Designing a minibinder against a DUF4192 family protein

The target is a DUF4192 family protein from Candidatus Phosphoribacter hodrii.

Target sequence, possibly one domain of the protein: MSFQDLPDDWPEHPITDPAIFIDVVDLMATVADREAGAIYVLVCYPSGHLAQPCVITELDEQAFSNKAALFEPFTRLTDTLDGCALVVIVARPGRRQTVDSDREWHEAAARVCRDAGMPLLAVAVATPQAIWRMDESRGQESAIA

Starting binder sequence: MKKRERNIEPLLEPKLPNYKITLLEIDYEGFSEEEYEKAFKFVKAFFKVFKPLFPNPEDVAKGEKKVLKVLDKLEKRYEERKKKQ

Here is the predicted structure of the unmutated complex.
């Protein structure tokens, strides 16, 4: 799958549609940003249609120590709009394996969005090798059943 | 080999104390007239929220103008396609 497979009319559909989600992440998160490290905040209408993509780069130690502060300004959009929602992409180097920093970004975004009453529609990780969505259920560990 | 080119250009790249934020242009082809109107409203609301965070409010105002001009151009292209049909 790649952004080359996106239908030309993809903006008419919510980006959370499983048929296009990974390809949209591939379109947005450049390989260069995955290699350098970046956080994408895709501001969407509540329907999941894309409204304004943003990318955050050149994060310093303070940004990494307080990840929630990065998302807080976006929640203020609910005060001036009929509602909005976020999709977050963690663009980083590495392999297809969720790491603790991914979980920290996910938790920070989820907490800030929940406190503000703003939906967090999805969190994805994009590495040079793979793209995956983090909201797969891990509520209970899959024990040897 | 694929035909689609990556056409996401930066619209505005203000830098904040701990990071740099870049607003990306997106091609809204295929949006209905109502969707273009919502995008226009959204852009105004977005910059209202983010303007105080930037160290140079004048640069933000210029950036907002550029984004609104892009949306106006896209809406006009949409109307031209409708006439072609």

Nothing here is measured experimentally; both the structures and the effects on binding are computational predictions.

1. What does N18->Q/T22->W do to the starting binder? Its loop residue N18 hydrogen-bonds to target D60 and Q62, while T22, in its second strand, pairs backbones with target V55. Result: Predicted affinity decreases, so the starting design remains the current lead. Both positions keep their backbone bonds, Q18 reaches target A63, and W22 reaches target T57. The side-chain hydrogen bonds of N18 disappear, however, and may be worth more than the added packing.

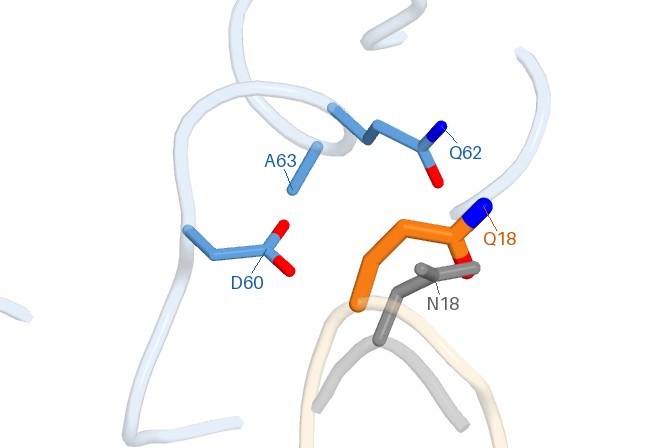
N18->Q beside target D60, Q62 and A63, with the old side chain gray, the new one orange and target residues blue. Dashes in these pictures mark polar contacts in a single prediction; the discussion ignores those that don't recur across predictions.

2. How does L23->N/E29->L fare? Binder strand residue L23 rests against target Q52 and C54, and loop residue E29 has no stable partner on the target. Result: The pair is predicted to impair binding and is dropped. N23 hydrogen-bonds to target Q52 but leaves C54, while L29 only grazes target P11. A polar amide may be a poor substitute for leucine's nonpolar surface here.

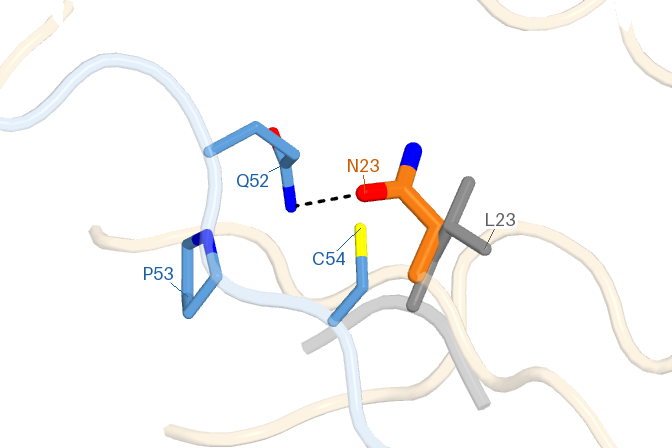
L23->N with target Q52, P53 and C54.

3. What happens with I21->E alone? In the binder's second strand, I21 lightly brushes target V55, I56 and F74. Result: Predicted affinity decreases sharply, and the mutant is discarded. It has no reliably modelled placement on the target. A plausible cause is the cost of stripping water from a charged carboxylate among hydrophobic neighbours.

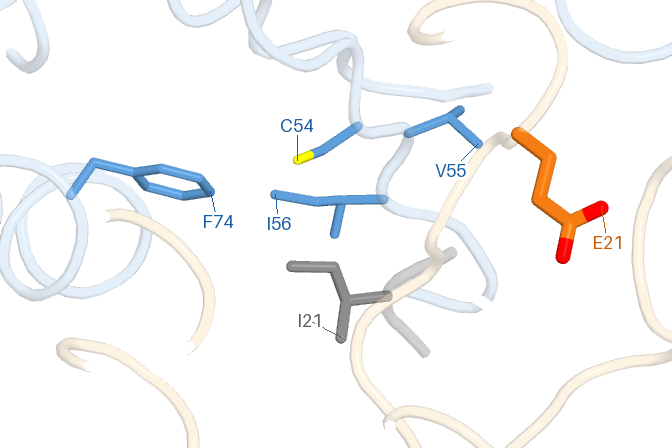
I21->E overlaid on the earlier design's pose, with target C54, V55, I56 and F74.

4. What follows from N18->D/L23->R? Binder N18 hydrogen-bonds to target D60 and Q62, and binder L23 lies against target Q52 and C54. Result: These replacements are predicted to impair binding severely, leaving the current lead in place. The bound arrangement is uncertain. Aspartate might repel target D60, and arginine might fit badly where leucine sits, but their effects cannot be separated.

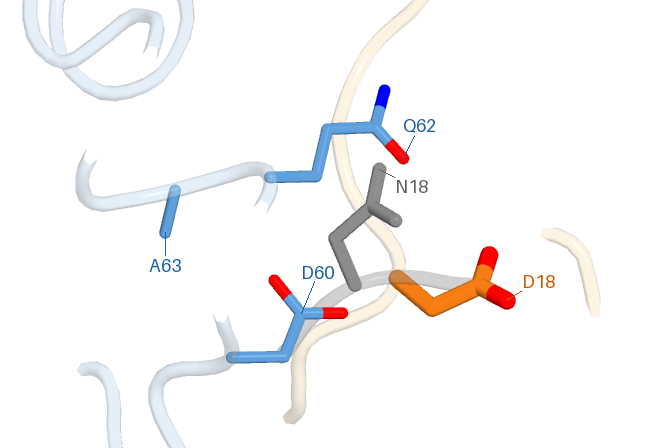
N18->D near target D60, Q62 and A63.

5. How does the binder respond to A39->S/P55->A? A39, in its first helix, just reaches target Y45, and its loop residue P55 makes no consistent target contact. Result: Predicted affinity increases, and this mutant becomes the current lead. Neither new residue steadily touches the target, although binder I26 now meets target M28 and binder Y28 meets target P11. Local contacts do not explain the gain, which may reflect a shift in how the binder sits.

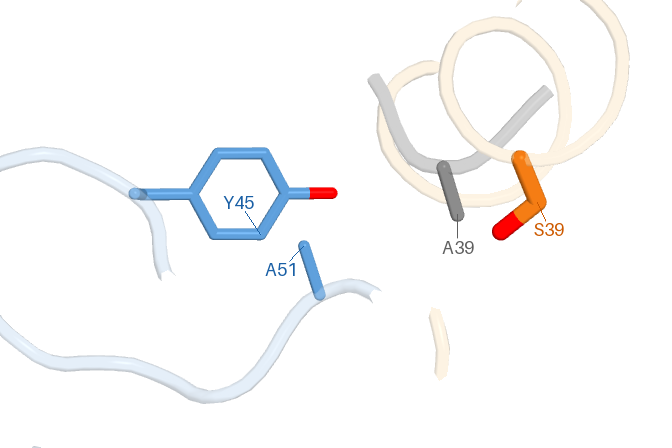
A39->S with target Y45 and A51.

6. What is the effect of V49->A? In the current lead, V49 of the first helix sits against target P73, R76 and L77. Result: The replacement is predicted to improve binding and is carried forward. A49 still touches target L77, and its backbone hydrogen-bonds to target R76. Elsewhere, binder R6 trades a bond to the backbone of target D26 for one to M28. The smaller side chain may let the two helices settle together more comfortably.

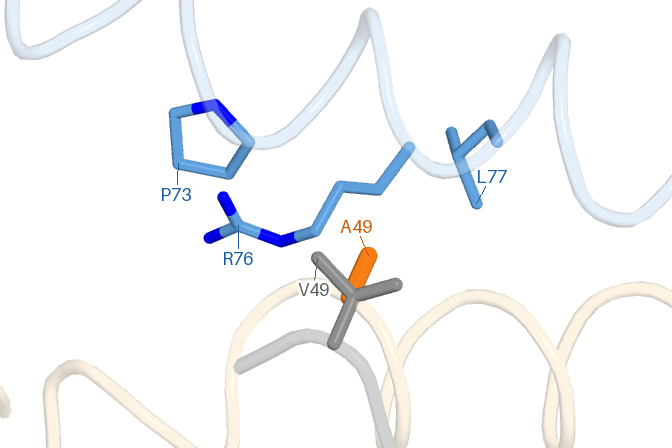
V49->A with target P73, R76 and L77.

7. Where does L24->F/L53->P take the design? Binder strand residue L24 contacts target Y40, P53 and V55, and binder helix residue L53 contacts target P73. Result: Predicted affinity decreases greatly, and neither replacement is kept. F24 preserves the backbone bonds and touches target C54 but loses Y40, while the new proline loses target P73. The aromatic ring may fit poorly, and proline, which lacks a backbone NH, may disturb the helix.

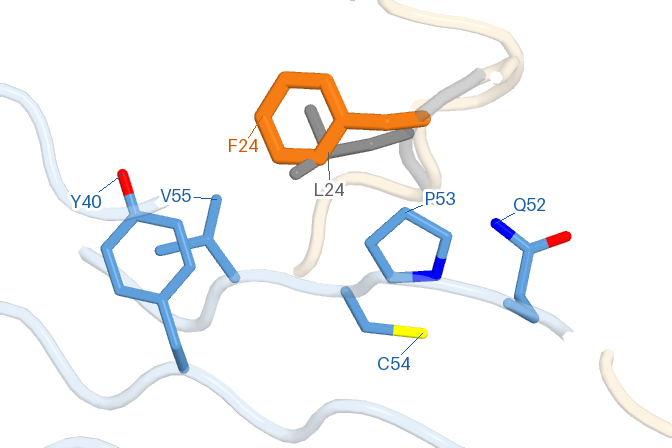
L24->F among target Y40, Q52, P53, C54 and V55.

8. What comes of R6->Q/I26->L? Binder loop residue R6 hydrogen-bonds to the backbone of target L27 and M28, and binder strand residue I26 touches target W10 and P53. Result: This combination is predicted to impair binding, so the current lead stands. Q6 gives up those bonds and lies against target W10, while L26 exchanges target P53 for L50. Binder R4 also loses its bonds to target F3 and Q4. Glutamine may lack the reach to hold this loop in place, though the strand replacement could contribute.

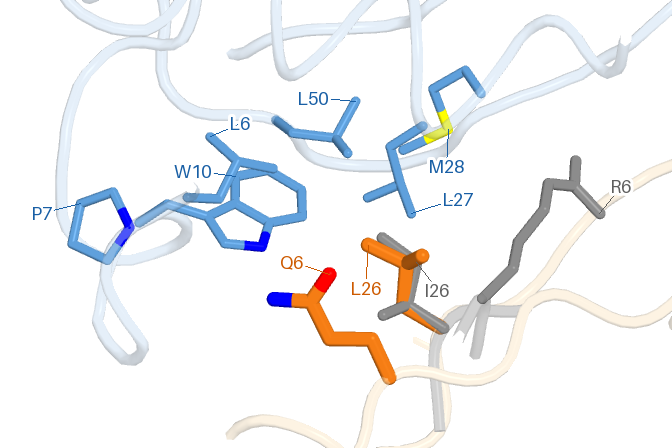
R6->Q/I26->L, with the old binder overlaid on the new pose, beside target L6, P7, W10, L27, M28 and L50.

9. What does K38->R do? K38, in the binder's first helix, leans on target Y45. Result: Predicted affinity is essentially unchanged, and lysine stays. R38 makes only glancing contact with target Y45 and A51. Both side chains are long and positively charged, which probably makes them interchangeable here.

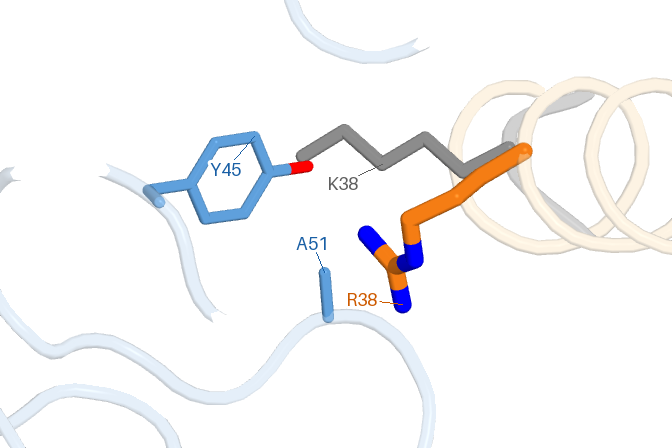
K38->R beside target Y45 and A51.

10. How does E5->H/F50->Y compare with the current lead? Binder loop residue E5 skims target F3, while binder helix residue F50 presses against target P73 and F74. Result: Predicted affinity decreases, and the mutant is set aside. H5 has no lasting target contact, Y50 keeps target P73 but loses F74, and binder R4 lets go of target F3. The added hydroxyl may be unwelcome in this nonpolar patch, or H5 may unsettle its neighbour R4.

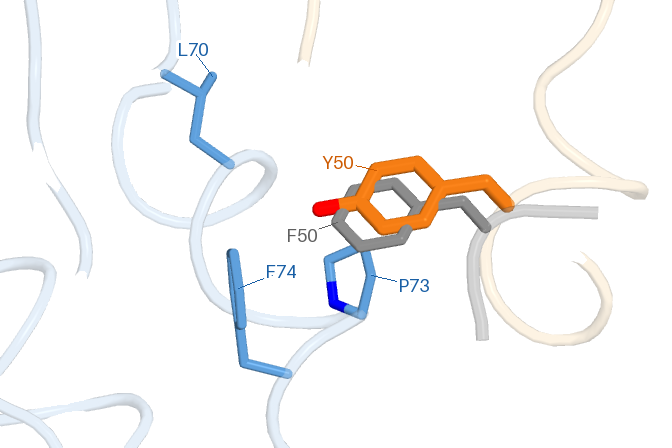
F50->Y with target L70, P73 and F74.

11. What happens with R4->A/L24->I? Binder loop residue R4 forms a salt bridge with target D8 and hydrogen-bonds to the backbone of target F3, L6 and P7. Binder L24 sits against target Y40, P53 and V55. Result: The replacements are predicted to impair binding and are not retained. I24 keeps leucine's contacts, whereas A4 touches only target W10, and binder I8 loses target L27 and M28. Removing arginine's polar network seems the likelier cause, although neither replacement is tested alone.

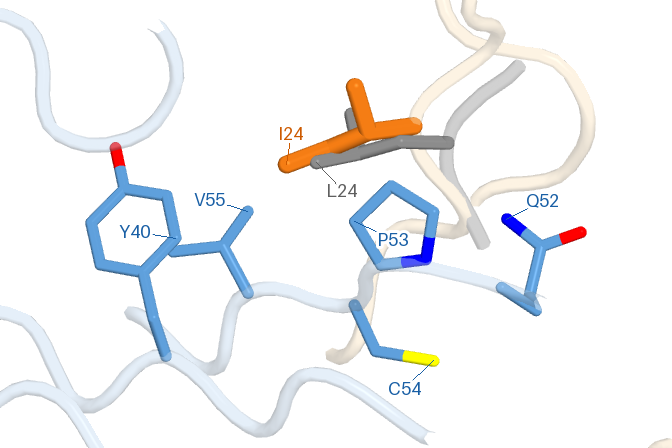
L24->I among target Y40, Q52, P53, C54 and V55.

12. How does I21->T/T22->S fare in the binder's second strand? I21 currently contacts target I56, and T22 both touches target V55 and pairs with its backbone. Result: Predicted affinity increases, and both replacements join the current lead. T21 lightly touches target V55, I56 and F74, while S22 keeps only the backbone bond. In the binder's helix, K38 gains a hydrogen bond to the backbone of target A51, F42 reaches target L77, and A49 reaches target P73. Smaller strand side chains may allow that helix to seat better.

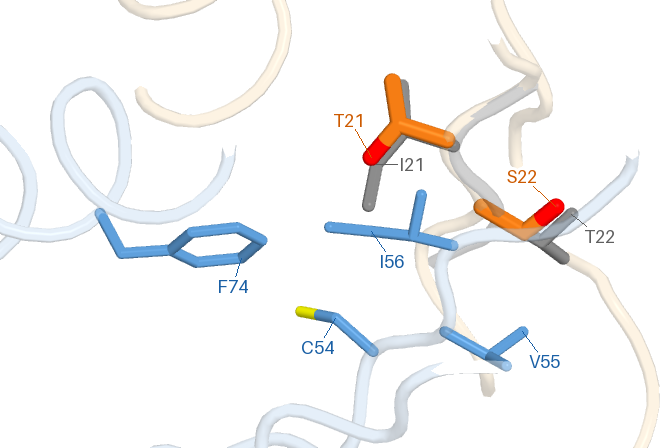
I21->T/T22->S with target C54, V55, I56 and F74.

13. What does K38->R/K44->P do in the binder's first helix? K38 now hydrogen-bonds to the backbone of target A51, and K44 has no regular target contact. Result: Predicted binding stays about level, so the current lead is unchanged. R38 keeps that bond and adds one to target Y45, while P44 makes no steady contact. An extra hydrogen bond need not bring a net gain, perhaps because it replaces a bond to water or because proline offsets it.

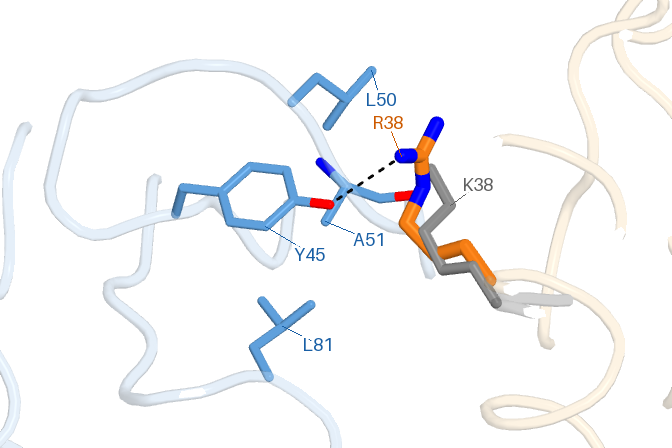
K38->R with target Y45, L50, A51 and L81.

14. What follows from K20->Q/A49->R? Binder strand residue K20 pairs backbones with target T57 and forms a salt bridge with target E58. Binder A49 touches target P73 and bonds through its backbone to target R76. Result: Predicted affinity decreases steeply, and the pair is rejected. No dependable model of the complex emerges. Glutamine removes the charge facing target E58, and arginine may crowd a position where alanine is preferred to valine.

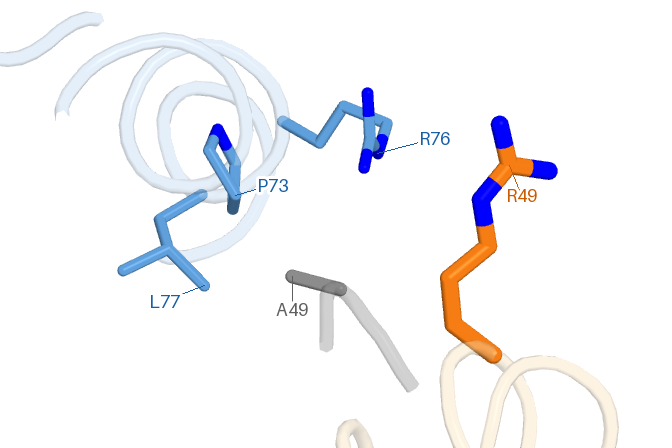
A49->R overlaid on the earlier design's pose, with target P73, R76 and L77.

15. How do the binder loop replacements R4->M/K15->H perform? R4 bonds to the backbone of target F3, L6 and P7 and pairs its charge with target D8, while K15 forms a salt bridge with target E58. Result: They are predicted to impair binding strongly, and neither is adopted. M4 retains only packing against target F3, and H15 makes a hydrogen bond to target E58. The loss of both salt bridges suggests that these acidic sites favor positively charged partners.

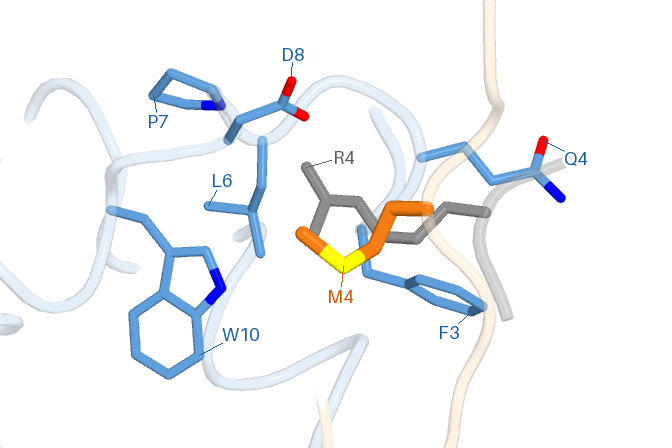
R4->M beside target F3, Q4, L6, P7, D8 and W10.

16. What is the effect of L24->E/L53->S? Binder L24 nestles among target Y40, P53, C54 and V55, while binder L53 now only grazes target P73. Result: Predicted affinity decreases markedly, and the current lead is retained. The mutant cannot be placed on the target with confidence. Putting a charge into leucine's largely nonpolar surroundings is a likely cause, though the serine may share the blame.

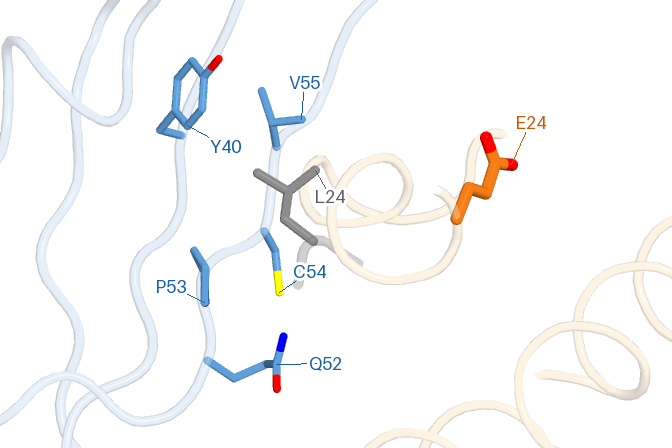
L24->E overlaid on the earlier design's pose, with target Y40, Q52, P53, C54 and V55.

The best design overall carries I21->T/T22->S/A39->S/V49->A/P55->A. Its predicted binding is far better than that of the starting design, and its interface is modelled with confidence.

Final binder sequence: MKKRERNIEPLLEPKLPNYKTSLLEIDYEGFSEEEYEKSFKFVKAFFKAFKPLFANPEDVAKGEKKVLKVLDKLEKRYEERKKKQ

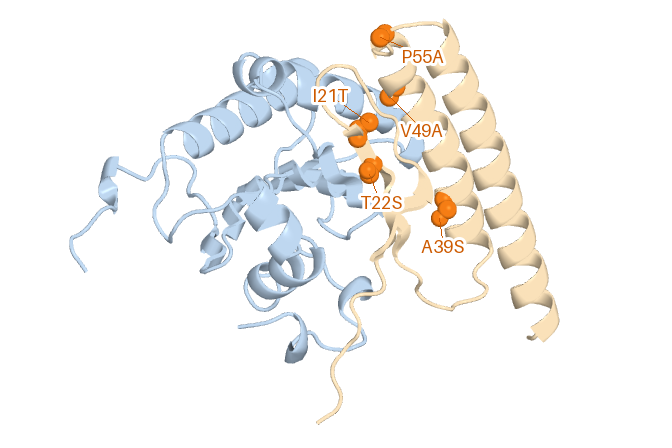
The whole final complex, with the target pale blue, the binder pale orange and side chains that differ from the start shown as orange spheres.

The predictions favor a binder whose strand pairs backbones with target P53, V55 and T57 through binder positions 24, 22 and 20. Leucine suits the nonpolar patch at position 24, and the small pair T21 and S22 works well together. Along the binder's helix, the favored arrangement is a small A49 with aromatic residues nearby: F42 against target V43, L77 and L81, F46 against target C54, and F50 against target P73 and F74. Lysine and arginine serve about equally at binder position 38.

Around this core, the predictions favor polar anchors: binder R4 for target D8 and the nearby backbone, R6 for the backbone of target L27 and M28, K15 and K20 for target E58, and N18 for target D60 and Q62. They argue most directly against glutamate at binder position 21. With less certainty, because the replacements come in pairs, they also argue against removing those anchors, placing charged or polar side chains at 23 or 24, adding bulk at 22, 24 or 49, adding a hydroxyl at 50, or replacing binder L53 with proline or serine.